Designing a nanobody against arsenate reductase

How does a binder grip a surface crowded with charge? This site on bacterial arsenate reductase sets arginines and a lysine beside glutamates and a small nonpolar patch, and any charge that loses its water needs another partner.

Target: MSETLRIYHNARCSKSRAACALVREQGFEPEVVEYLKSPPSRSELAELLRKLGMPAVSIVRKGEDIYKSEYQGRELNEEQWLDAVVKHPILIERPIVVRGERAVVARPPERVLELLRD

Starting nanobody: QVQLQESGGGLVQPGGSLRLSCAASGRNLRGSYLGWFRQAPGKGREFVASILWLGGDTDYTDSVKGRFTISRDNAKNTMYLQMNNLKPEDTATYYCARDNDEDDIFDERGYDHWGQGTQVTVSS

Structure prediction before any mutation:
């Protein structure tokens, strides 16, 4: 019994949809978390970043209107970026896929396949 | 590099049918979305339908549901839009495009590699 595969999902995002489809094509049923409707807590986000091995700024979507209006051109530290992403979940890069202690940003979507092997 | 070419447009009476094709050249589209957009004179491009190339996942704008069907033929690297029961308000230039990494599948900003367009005119 392997750990449940979780996908932090945005249904409007092509890469997020493709990641879900790839996982299901391989015979897995992911736990889908619509993070804009059920945003991760600060501690959950910190745990995601730990599993990814990535700083918060690296998962910030810089094309979003809120990034451009509030954050563009600013030098924030790690704690400040965590605060920004918690406040504005739209900033979270998607999809993030987690299985146990492993996680990837599935861009391209095929990166989810890395998590399907035990 | 992906290149897209639309075809199959034309003049048709209300209630008629047309099938649009979008021939894609280039790489494996398996993890990609392709979409149909349309642009009426004096308006912006609006979402019509999308399909995940992997298969099975399609979406339609409300005004075309039940009348339009999007499909693809993996062997021919071609996406189709079957348009039935056409109405005057369906008159537009129809474009196909491939998803990008920036925005959502229902907005033109989520797509690039736009084709040249094919005209559909529905009039009596």

All structures and binding verdicts here come from computed models of the interface, with nothing measured. Residues are numbered sequentially along each chain, without an antibody numbering scheme. Each candidate is built on and compared with the reference, the best design so far. Substitutions are always in the binder.

1. In CDR1, R30 forms a salt bridge with target E25. What does R30->F do? Prediction: the candidate ranks lower and is dropped. F30 rests against target E110, which probably cannot repay the lost charge pair.

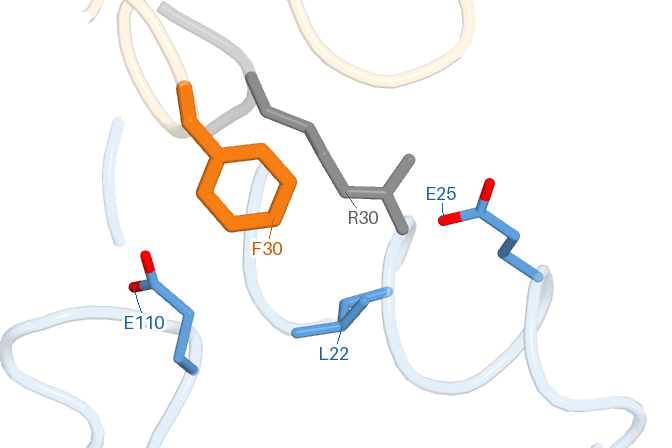
R30->F near target L22, E25 and E110, with the old side chain gray, the new one orange and target residues blue. In every panel, a dashed line is a polar contact in that particular model; a bond that most other predictions lack is treated as absent in the text.

2. N100 in CDR3 only grazes target S14 and K15. Does the extra methylene of N100->Q matter? Prediction: it greatly diminishes binding, so N100 stays. Q100 grazes the same residues, leaving the drop unexplained by contacts.

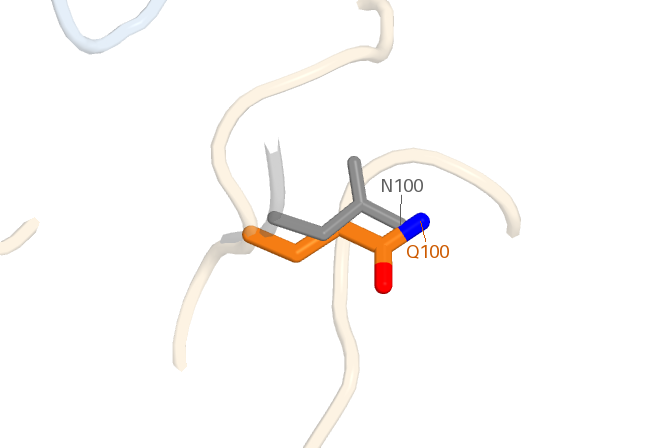
N100->Q, with no target residue close enough to draw.

3. L54 in CDR2 lies against target A21, L22 and E25; in CDR3, D103 brushes target R61 and F106 leans on target R12. What follows from L54->Y, D103->F and F106->N together? Prediction: a far weaker binder, which is discarded. The model cannot place it reliably, so no single substitution can be blamed.

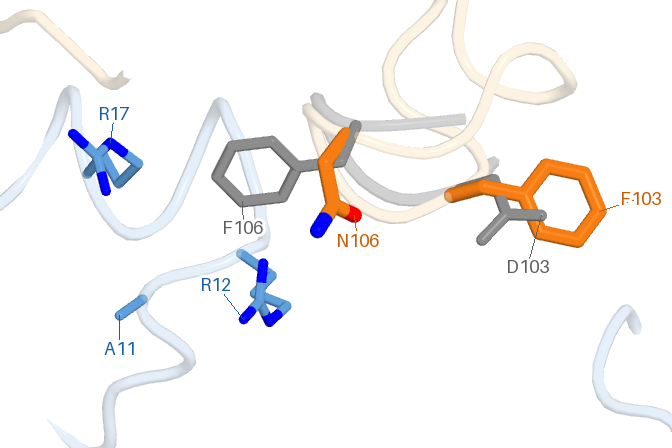
D103->F and F106->N with target A11, R12 and R17.

4. G31 in CDR1 skims target A18, P109 and E110. What happens with G31->L? Prediction: binding is boosted, and this becomes the reference. L31 nestles against target L22 and E110, likely covering nonpolar surface that glycine leaves open.

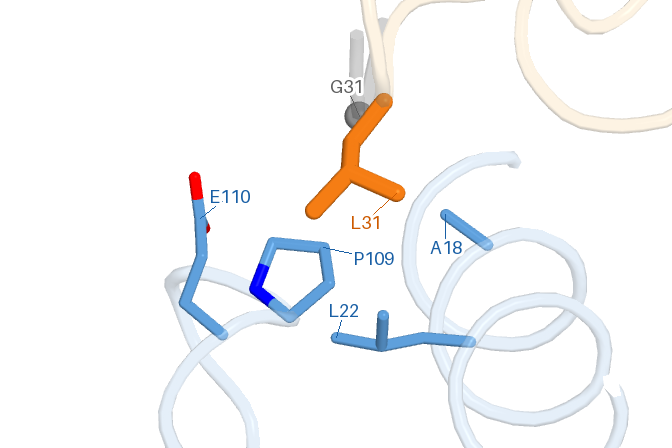
G31->L with target A18, L22, P109 and E110.

5. D103 now sits at the fringe of target R12 and R94. How does D103->W fare? Prediction: it ranks lower and is set aside. W103 stays equally peripheral, though binder D101 gains contact with target K15. Removing an acid near arginines may be the cost.

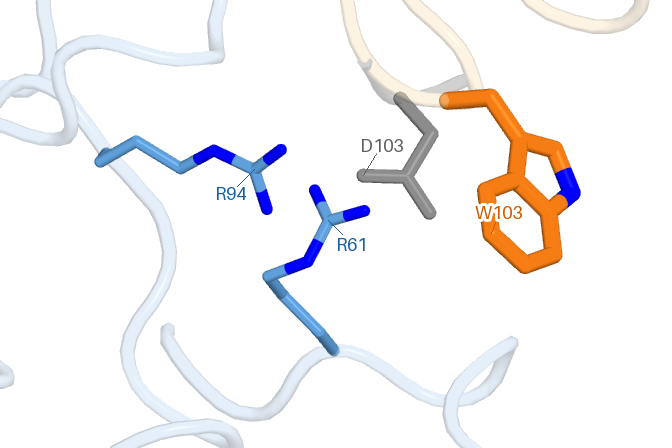
D103->W with target R61 and R94.

6. What about a smaller nonpolar group, D103->L, beside the same target arginines? Prediction: a weaker binder, so D103 remains. L103 makes little contact, and binder D101 shifts its salt bridge from target K15 to R107. With both replacements losing, charge seems more important here than size.

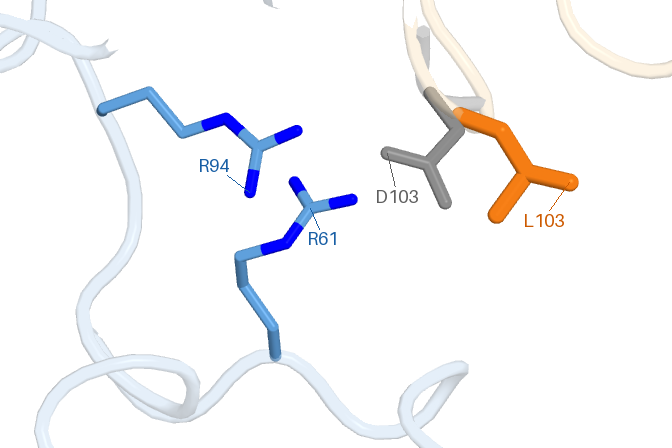
D103->L with target R61 and R94.

7. L31 contacts target L22 and E110, while L52 in CDR2 covers target A18. Where do L31->K and L52->Y lead? Prediction: the pair sharply diminishes binding and is rejected. K31 keeps only E110, and Y52 still meets A18. Binder D103 gains salt bridges, but R30 loses target E25 and L54 leaves target A21 and L22, suggesting a loosened hold on that helix.

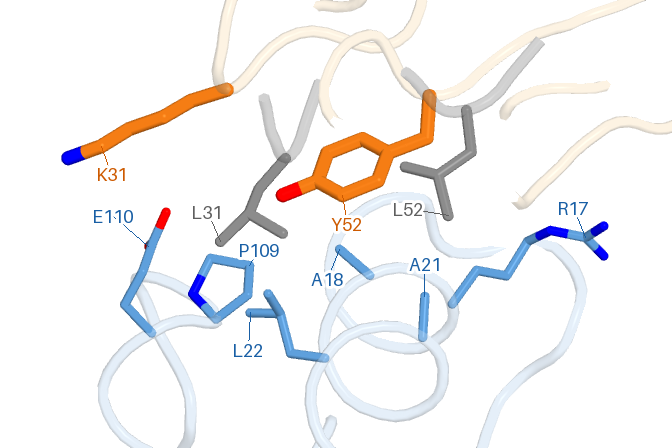
L31->K and L52->Y with target R17, A18, A21, L22, P109 and E110.

8. D99 in CDR3 hydrogen-bonds to target S14 and pairs with target K15. What if D99->N joins L31->P, at the leucine touching target L22 and E110? Prediction: the candidate ranks far lower, and the reference holds. P31 makes no lasting contact, N99 keeps only the S14 hydrogen bond, and binder R30 and L54 lose the same partners as before. Either substitution could be responsible.

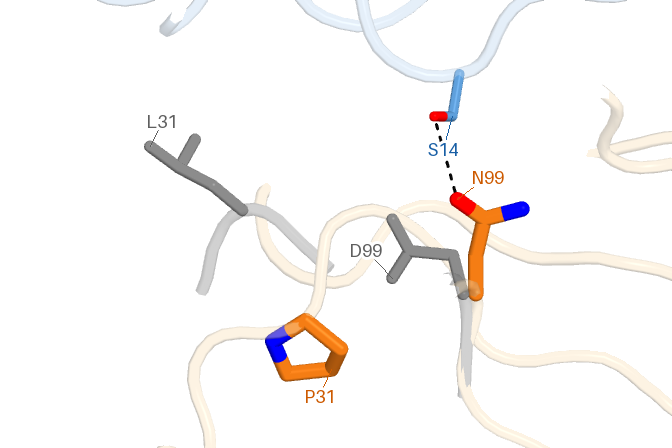
L31->P and D99->N with target S14, the old binder overlaid on the new pose.

9. N100 still lies just within reach of target S14 and K15. What does shortening it with N100->S bring? Prediction: essentially no change, and N100 is retained. S100 makes a backbone hydrogen bond to K15 and binder D103 gains contacts, while D101, E102 and I105 lose some. These shifts may cancel.

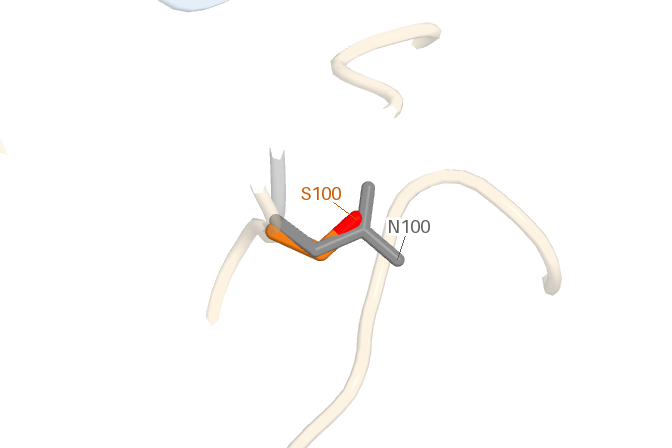
N100->S, with no target residue near enough to show.

10. G55 in CDR2 has no regular partner, and E102 in CDR3 bonds through its backbone to target R61. How do G55->D and E102->Y compare? Prediction: a stronger binder, and the new reference. D55 merely brushes target A21, and Y102 keeps the R61 bond. Binder N100 and D103 gain backbone hydrogen bonds to target K15 and S14, respectively. CDR3 may sit better, but neither substitution is tested alone.

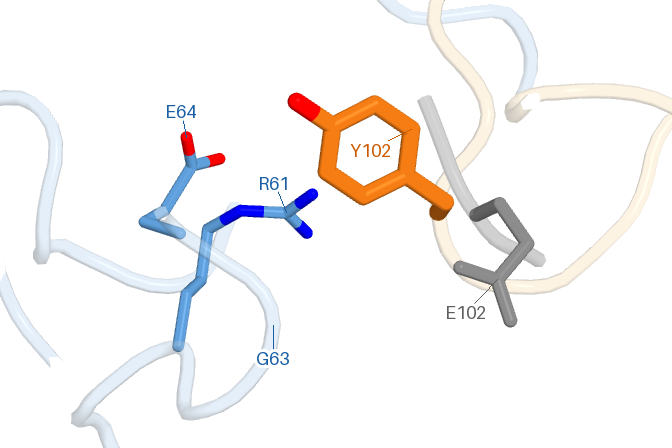
E102->Y with target R61, G63 and E64.

11. N28 in CDR1 has no consistent hold on the target. Will N28->S register? Prediction: the ranking is about level, and the substitution is left behind. S28 finds no partner either, which probably explains the indifference.

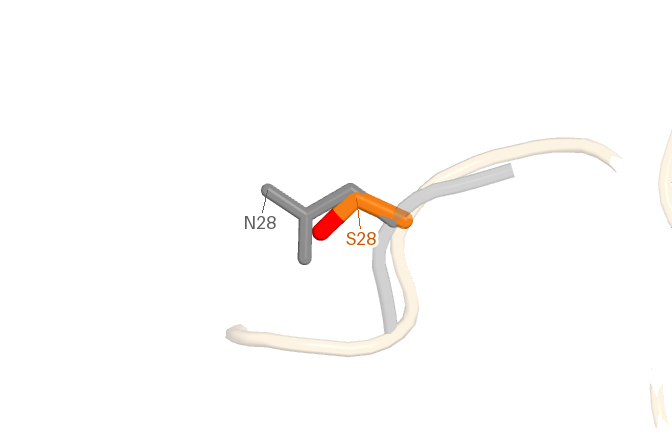
N28->S, with no target residue within drawing range.

12. L31 touches target L22 and E110, while N100 and D101 make backbone hydrogen bonds to target K15 and R107, respectively. What comes of L31->T, N100->S and D101->L? Prediction: binding is diminished, so none is kept. T31 keeps both contacts and adds a hydrogen bond to E110, S100 retains its bond, and L101 scarcely reaches R107. Serine was neutral earlier, so the smaller residue at 31 or the lost acid at 101 is the likelier cause.

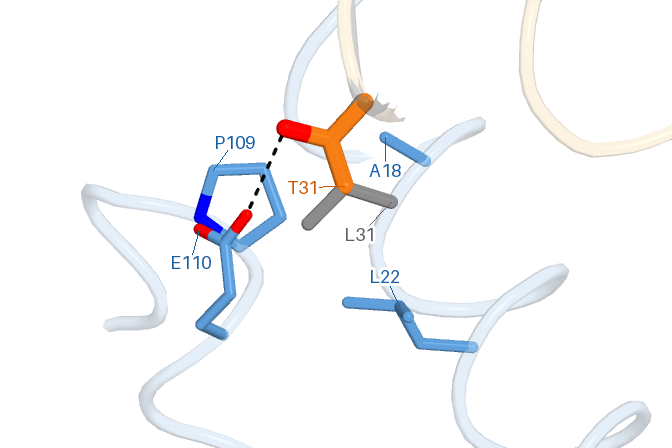
L31->T with target A18, L22, P109 and E110.

13. Y33 in CDR1 lies against target S14 and R17 and hydrogen-bonds to R17. What is the effect of Y33->Q? Prediction: binding is about unchanged, and the reference stands. Q33 keeps only S14, but binder L52 now reaches R17 and Y102 meets target G63, perhaps compensating.

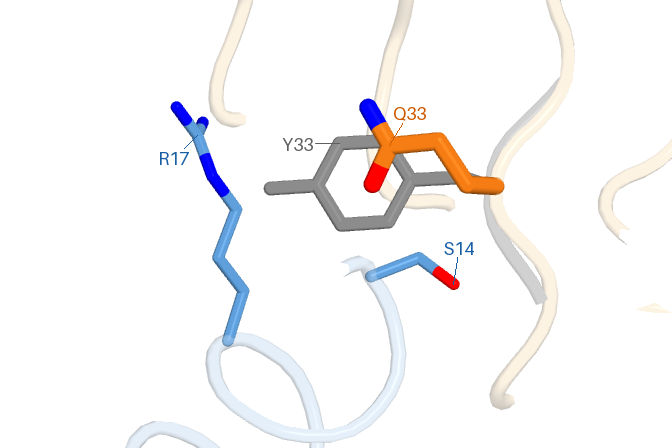
Y33->Q with target S14 and R17.

14. And if N28->S, at the unengaged asparagine, accompanies Y33->Q, at the tyrosine on target S14 and R17? Prediction: the pair ranks about even and is not adopted. S28 stays free, Q33 touches S14, and binder L52 again meets R17, consistent with the separate results.

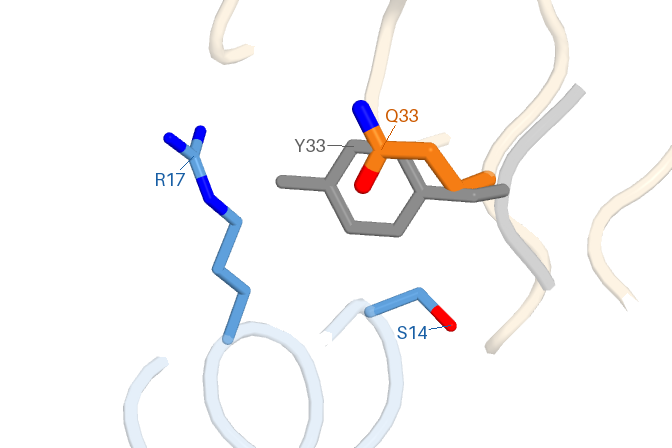
Y33->Q in the double substitution, with target S14 and R17.

15. Y33 holds target S14 and R17, D99 engages target S14 and K15, and the N100 backbone bonds to K15. What do Y33->Q, D99->P and N100->G do together? Prediction: they boost binding and are carried forward. Q33 makes only faint contact, P99 rests on S14 without the salt bridge, and G100 keeps the backbone bond. Binder N28 gains a hydrogen bond to target E110, and L54 regains target L22. Proline and glycine may reshape CDR3 favorably, though their roles are not separated.

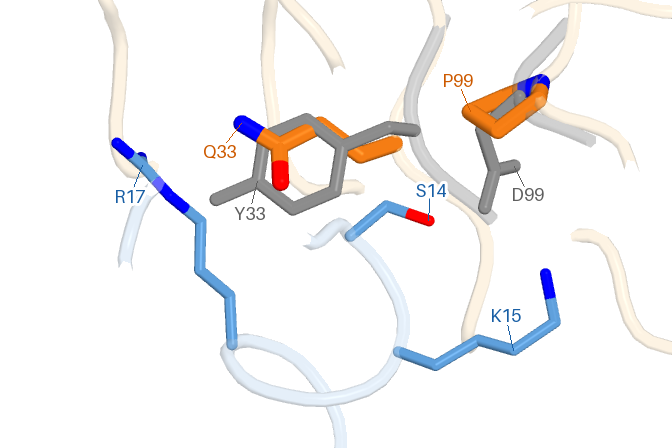
Y33->Q and D99->P with target S14, K15 and R17.

This last candidate is the best overall, combining G31->L, Y33->Q, G55->D, D99->P, N100->G and E102->Y. Its interface is modelled with confidence, and it is expected to be a far stronger binder than the start.

Final nanobody: QVQLQESGGGLVQPGGSLRLSCAASGRNLRLSQLGWFRQAPGKGREFVASILWLDGDTDYTDSVKGRFTISRDNAKNTMYLQMNNLKPEDTATYYCARPGDYDDIFDERGYDHWGQGTQVTVSS

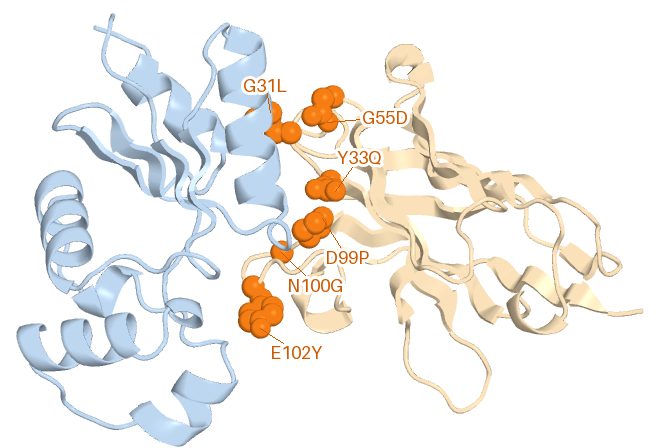
The final complex, target pale blue and binder pale orange, with side chains that differ from the start as orange spheres.

What, then, does this target want? The predictions favor acids facing its basic residues: binder D57 and D59 at target R17, D101 at R107, D103 at K15 and D104 at R12. Binder R30 and R109 supply the opposite charge to target E25 and D65. Of these pairings, only positions 30 and 103 are probed by single substitutions.

The models also favor leucines at binder 31, 52 and 54 over the patch around target A18, A21 and L22. In CDR3, I105 and F106 lean on target R12, Y102 lies against target G63 and E64, and P99 and G100 sit by target S14 and K15. Binder positions 28 and 33 tolerate the polar replacements tried.

The predictions argue against nonpolar replacements for binder R30 or D103, glutamine at 100, and combinations that pull the binder's leucines off the target's nonpolar patch.